User: The target is CopC, a periplasmic copper homeostasis protein from Phenylobacterium sp., and the binder is a nanobody.

Target sequence: MSPKLAAVLLTLAASSLGGAAQAHAYLESAAPAVDGMSAPPAEIRITFSEEIVTKFSGLTLKNGAGKKVAVGKPKAGADKSVLIVPVKAKLAPGPYDVEWFCVSADTHRMKGHYRFTVR

Starting nanobody: QVQLVESGGGLVQAGGSLRLSCAASGSIFNSDFMGWYRQAPGKQRELVAVIINGEITRYADSVEGRSTISSDNAKNTVYLQLSSLKPEDTAVYYCNALIVSRGVPYSQEDYWGQGTQVTVSS

Here is the predicted structure of the unmutated complex.
Amino acid sequence: MSPKLAAVLLTLAASSLGGAAQAHAYLESAAPAVDGMSAPPAEIRITFSEEIVTKFSGLTLKNGAGKKVAVGKPKAGADKSVLIVPVKAKLAPGPYDVEWFCVSADTHRMKGHYRFTVR
Amino acid sequence: QVQLVESGGGLVQAGGSLRLSCAASGSIFNSDFMGWYRQAPGKQRELVAVIINGEITRYADSVEGRSTISSDNAKNTVYLQLSSLKPEDTAVYYCNALIVSRGVPYSQEDYWGQGTQVTVSS
Repeated sequence: MSPKLAAVLLTLAASSLGGAAQAHAYLESAAPAVDGMSAPPAEIRITFSEEIVTKFSGLTLKNGAGKKVAVGKPKAGADKSVLIVPVKAKLAPGPYDVEWFCVSADTHRMKGHYRFTVR
Repeated sequence: QVQLVESGGGLVQAGGSLRLSCAASGSIFNSDFMGWYRQAPGKQRELVAVIINGEITRYADSVEGRSTISSDNAKNTVYLQLSSLKPEDTAVYYCNALIVSRGVPYSQEDYWGQGTQVTVSS
């Protein structure tokens, strides 16, 4: 890609698809991992691309039957980009859907969804 | 067409109460985020309270314990009840709604009202 046109994709790690999220928080990683398998977790951790406001951030958890699973109060990690949500119940094996929402430090709002599986 | 209409602002004595209302069109009312921002003169706009998925409420520290966000589905209206008002609560209060499409790709539509002035006299 030429420098004029290539500004589209190659040297810009943060803007490669859809010009998305230059100013917005998005999910960088999670534990349990996005689309991953794990032992029953005691908590769900989400690392966002930027600092978030924990007070306005959180998630809901549903099992494979679509039933809400109890989660605890969201906590900040040591890194202010990390959201930690305790899991109140021991999770049975199967798929789980995480619906997350966050507010970045600059007050932008984002929402997303991912799945993990408990073995 | 007007999609969010705030009301209920005005002049109030310190220690008093107000209820702000935000009437939304039906399609906007079911937003993923609905809530209230405020902007005082010379300050950045700040998030005051939000109701998420019509269910989960969150509050800024500055108003926690003296504010309640709620909704009335029959009237497509979101309320912010403020009590124990202080002079520092003086601001223009804006209703806001955010719709996040779950399609591929995800998209977001952000809606703002025109604002309602709250003035707290000491």

Where do they meet?

Model: The site spans target strands carrying Phe101, Arg109, Met110 and Lys111, and loops carrying Lys55, Phe56, Ser57 and Lys68. All structures here are computed, and every outcome is a prediction from scoring a modeled interface, with nothing measured. Numbering runs sequentially along each chain and follows no antibody scheme.

User: In the binder's CDR3, Arg102 sits near the target's Lys111, which is also positive. What does R102S do?

Model: The variant ranks about level with the start, which remains the running best. Ser102 has no lasting contact with the target, so removing the like charge alone seems to gain little.

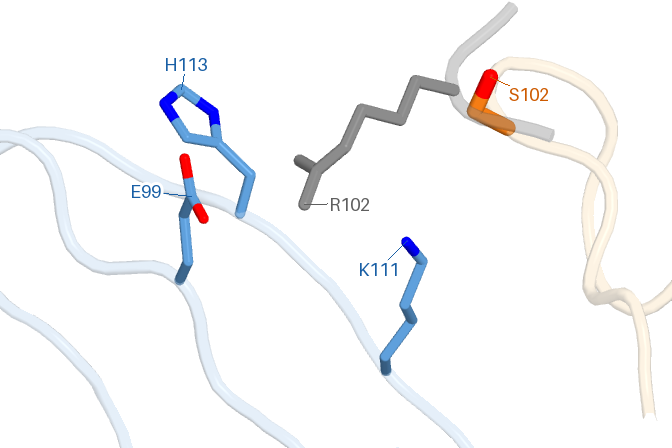
R102S is shown with target Glu99, Lys111 and His113, the old side chain in gray, the new in orange and target residues in blue. Dashes in these pictures mark polar contacts in a single prediction; the text counts only contacts that most of the models share.

User: Glu55 in CDR2 forms a salt bridge with target Lys68. What about E55D?

Model: Predicted binding is essentially unchanged, and Glu55 stays. The shorter aspartate only grazes Lys68, suggesting that this bridge contributes little.

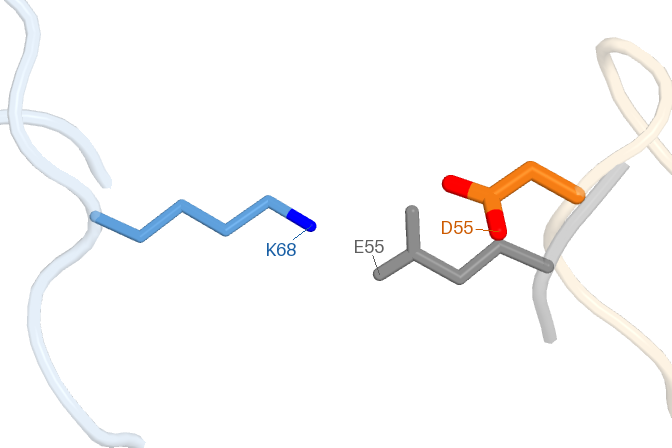
E55D is shown beside target Lys68.

User: Tyr59 in CDR2 just brushes target Lys55 and Phe56. How does Y59R fare?

Model: It ranks worse and is dropped. The variant cannot be placed reliably on the target, so there are no contacts to explain the loss.

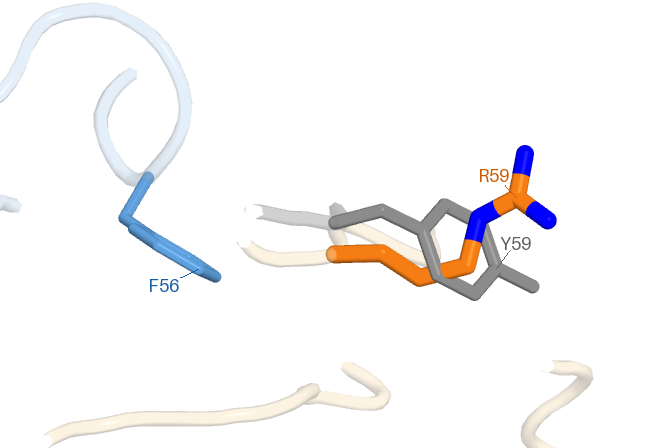
Y59R appears with target Phe56.

User: Its neighbor Arg58 hydrogen-bonds to the backbone of target Lys55 and rests against Phe56. What happens with R58I?

Model: This mutation is expected to hurt, so Arg58 stays. No dependable pose emerges. Isoleucine's side chain cannot donate a hydrogen bond, which may be the cause.

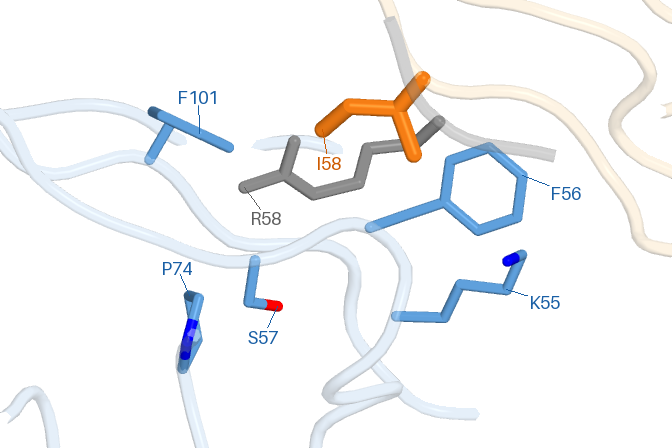
R58I is drawn among target Lys55, Phe56, Ser57 and Phe101.

User: Met34 in CDR1 makes no consistent contact with the target. And M34L?

Model: It is far superior by the score and becomes the running best. Leu34 makes no consistent contact either. Elsewhere, binder Phe33 and Gln108 lose their packing against target Lys111 and Met110, respectively, and binder Tyr37 loses its hydrogen bond to the target's Thr107 backbone. The contacts do not explain the gain. This position usually faces a nanobody's core, so leucine may act by changing how CDR1 is supported.

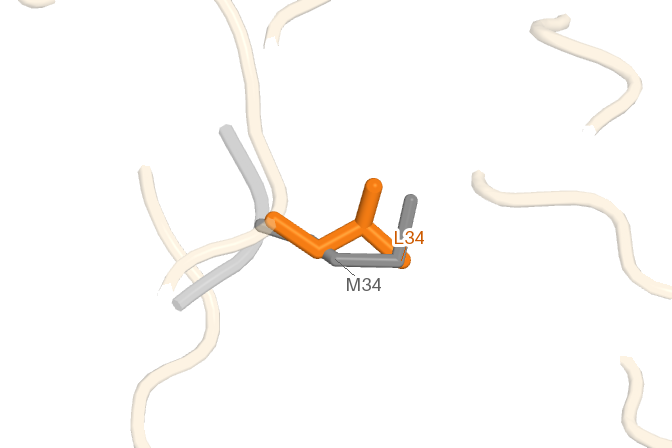
M34L is shown with no target residue near enough to draw.

User: Asp110 in CDR3 has a salt bridge to target Arg109. What does D110W do to the running best?

Model: It is predicted to weaken binding greatly and is discarded. Trp110 lies against target His108, Arg109 and Met110 and hydrogen-bonds to the Arg109 backbone. The pose shifts, with gains and losses elsewhere, including loss of binder Gln108's hydrogen bond to that backbone. The added packing probably cannot make up for the missing charge pair and the rearrangement around a bulky ring.

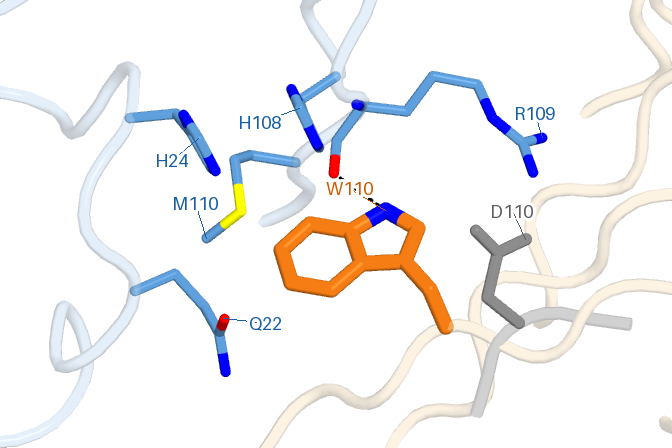
D110W is pictured with target residues including His108, Arg109 and Met110.

User: With Leu34 in place, binder Arg58 hydrogen-bonds to the backbone at target Lys55 and Ser57 and lies against Phe56 and Phe101. How does R58I rank here?

Model: Far worse, so the running best stands. The modeled placement is again uncertain, but losing arginine's hold on the loop backbone is a plausible reason.

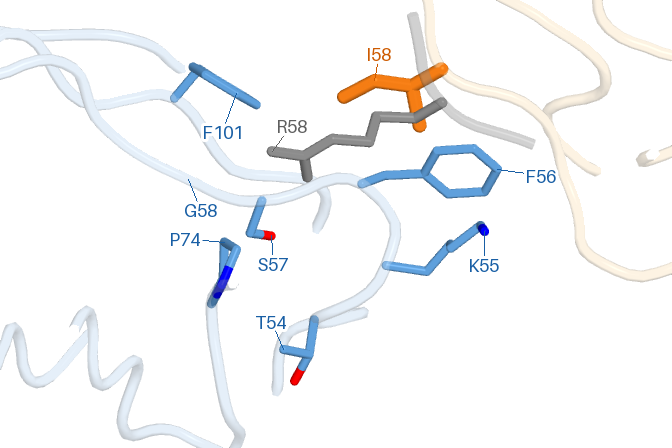
R58I is shown with target residues including Lys55, Phe56, Ser57 and Phe101.

User: Binder Arg102 now only skims target Lys111 and His113. What about R102L?

Model: The mutation is predicted to strengthen binding greatly, and it joins M34L in the running best. Leu102 settles against Lys111. Lysine has a long hydrocarbon stem beneath its charge, and leucine probably covers it without repulsion. Serine, tried before M34L, also removes the charge but supplies no such packing.

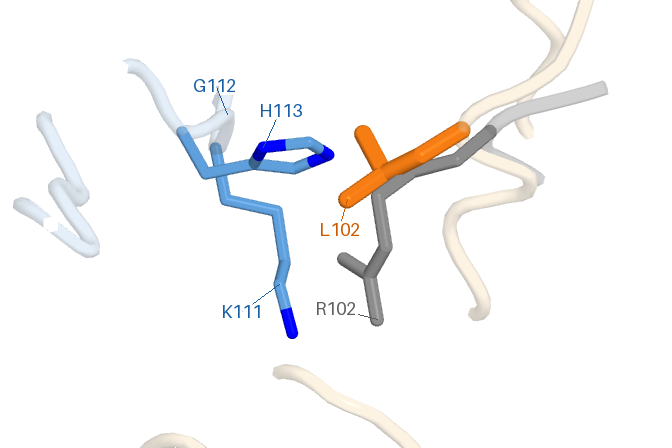
R102L appears beside target Lys111, Gly112 and His113.

User: Binder Arg58 still bonds to the target's loop backbone and touches Phe56 and Phe101. What does R58F give?

Model: A variant far inferior by the score, which is set aside. It has no trustworthy pose. A ring might suit the neighboring phenylalanines, but it cannot supply arginine's hydrogen bonds, and that likely matters more.

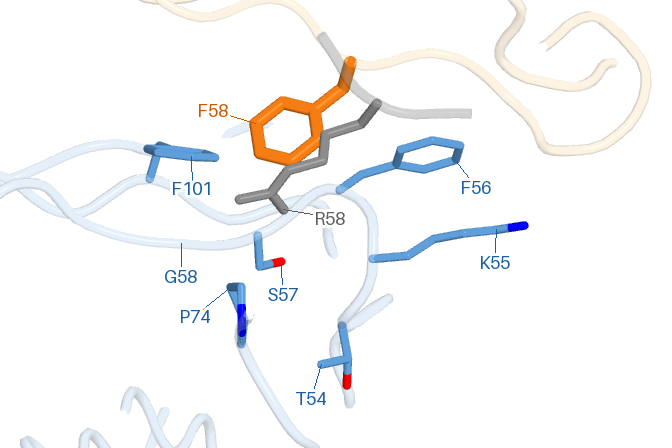
R58F is drawn with target residues including Lys55, Phe56, Ser57 and Phe101.

User: Val100 in CDR3 leans on target Lys111. How does V100S do?

Model: It is expected to hurt a great deal and is not kept. Ser100 has no stable target contact. Binder Leu102 also comes off Lys111, and binder Gln108 loses its bond to the target's Arg109 backbone, although binder Tyr37 gains packing against Arg109. A nonpolar side chain at position 100 may help seat the surrounding loop.

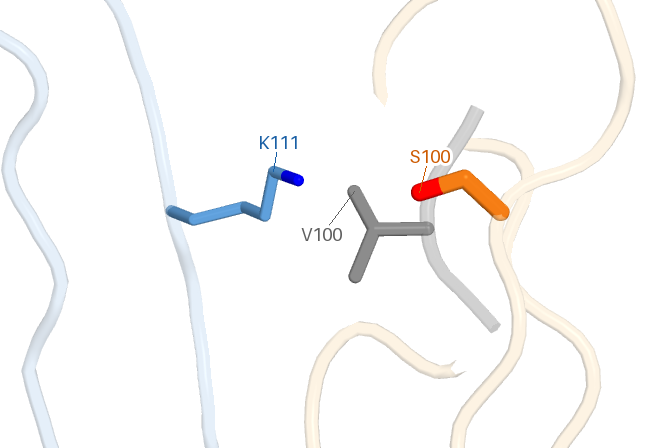
V100S is shown next to target Lys111.

User: And V100I, replacing that same valine against Lys111?

Model: This variant ranks better and becomes the running best. Ile100 reaches target Met110 as well as Lys111. Binder Tyr37 gains packing against target Arg109, while binder Asn53 loses its hydrogen bond to Lys111. The extra carbon probably extends the nonpolar contact that serine gives up.

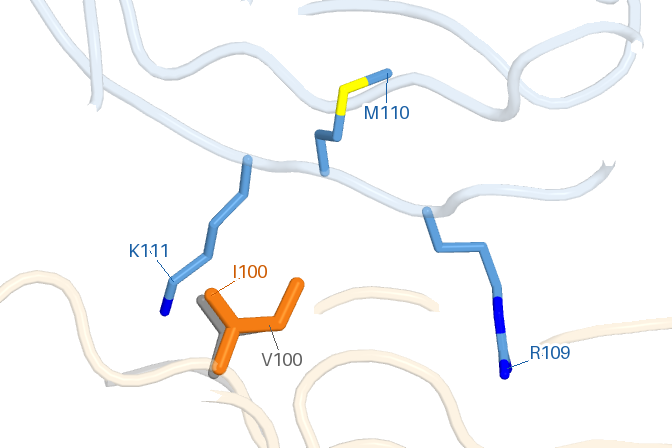
V100I is shown with target Arg109, Met110 and Lys111, the old binder laid onto the new pose.

User: In this background, binder Arg58 retains its backbone bonds and its contacts with target Phe56 and Phe101. What is the outcome of R58I?

Model: It ranks far worse, and arginine stays. Ile58 nestles against target Lys55, Phe56 and Phe101 but makes no hydrogen bonds. Binder Val50 and Tyr37 also lose their packing against target Phe56 and Arg109, respectively. Because position 58 still touches both rings, the backbone bonds look like the main missing ingredient.

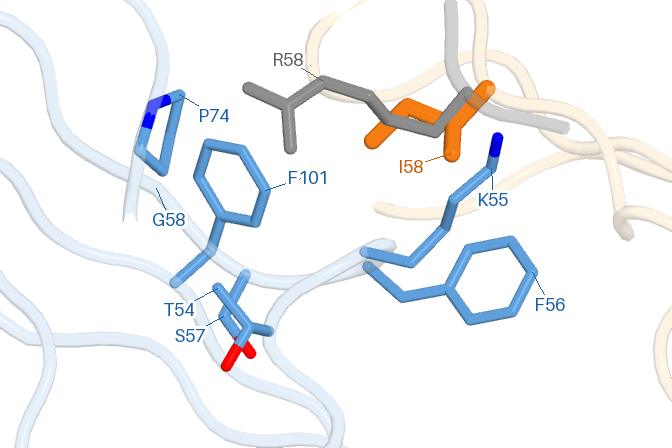
R58I appears among target residues including Lys55, Phe56, Ser57 and Phe101.

User: Asp32 in CDR1 rests against target Lys111 and forms a salt bridge with it. What about D32Y?

Model: It is predicted to weaken binding, so Asp32 remains. Tyr32 contacts target Phe101 and Lys111, binder Phe33 picks up target Val103, and binder Tyr37 loses its packing against target Arg109. The charge pair is apparently worth more than the added aromatic surface.

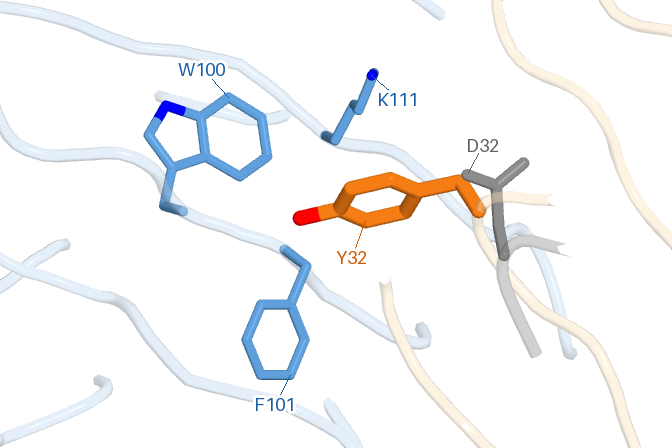
D32Y is pictured with target Trp100, Phe101 and Lys111.

User: Binder Glu55 still pairs with target Lys68. What does E55D do now?

Model: The variant ranks about the same, leaving the running best as it is. This time Asp55 keeps the salt bridge. With a similar outcome whether the bridge survives or not, either acid seems acceptable.

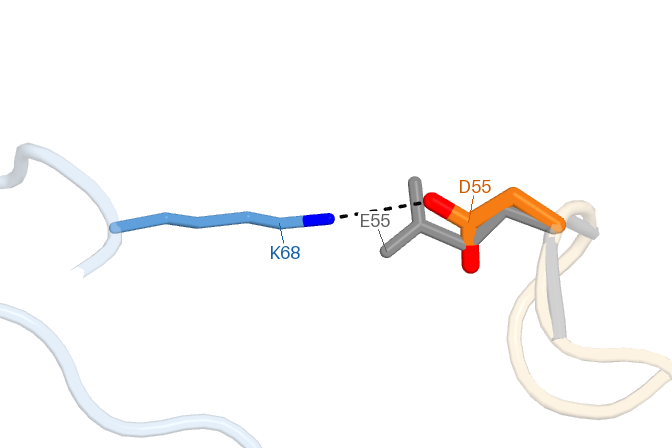
E55D is shown with target Lys68, the old binder laid onto the new pose.

User: Binder Leu102 lies against target Lys111. How does L102K fare?

Model: It is inferior by the score and is dropped. Lys102 holds no persistent target contact. Binder Asn53 regains its hydrogen bond to Lys111, while binder Tyr37 loses its packing against target Arg109. Like arginine, lysine probably makes a poor packing partner for another positive residue.

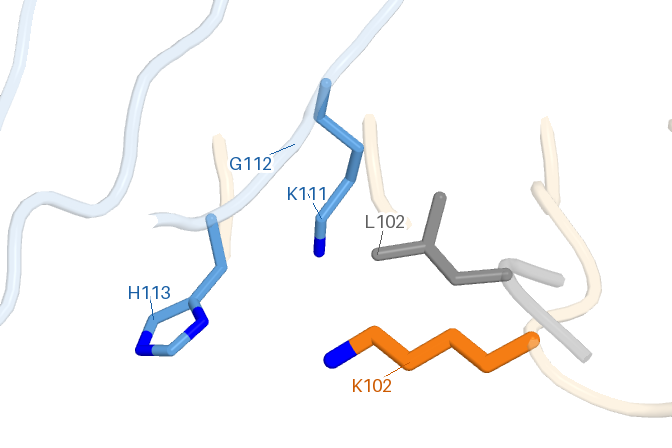
L102K is drawn beside target Lys111, Gly112 and His113.

User: Which design is best overall?

Model: M34L+V100I+R102L, which ranks far better than the start and has a confidently predicted interface.

Final sequence: QVQLVESGGGLVQAGGSLRLSCAASGSIFNSDFLGWYRQAPGKQRELVAVIINGEITRYADSVEGRSTISSDNAKNTVYLQLSSLKPEDTAVYYCNALIISLGVPYSQEDYWGQGTQVTVSS

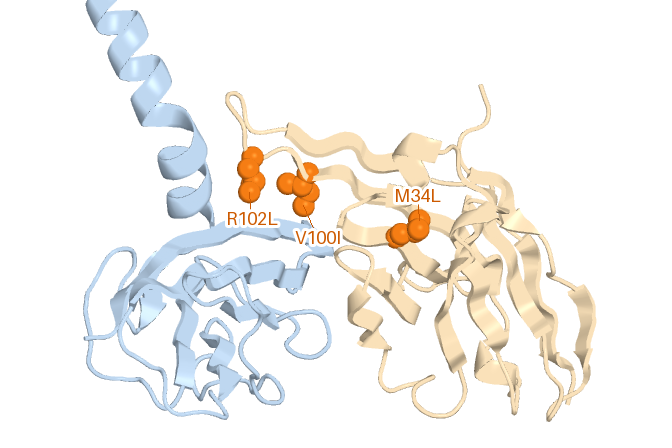
The whole final complex is shown with the target in pale blue, the binder in pale orange and the side chains changed from the start as orange spheres.

User: What does this target want from a binder?

Model: The predictions favor arginine at binder position 58, bonding to the backbone of target Lys55 and Ser57. It also shares the target's Phe56 and Phe101 patch with binder Leu47, Val50, Ile52 and Ile56. They favor acids at binder positions 32 and 110, paired with target Lys111 and Arg109, and aliphatic side chains in CDR3: isoleucine at 100 against target Met110 and Lys111, and leucine at 102 against Lys111. Leucine is also preferred at binder position 34, despite lacking steady contact, while 55 accepts either acid.

They disfavor serine at binder position 100, positive charge at 59 or 102, and trading the polar interactions of Asp32, Arg58 or Asp110 for hydrophobic bulk.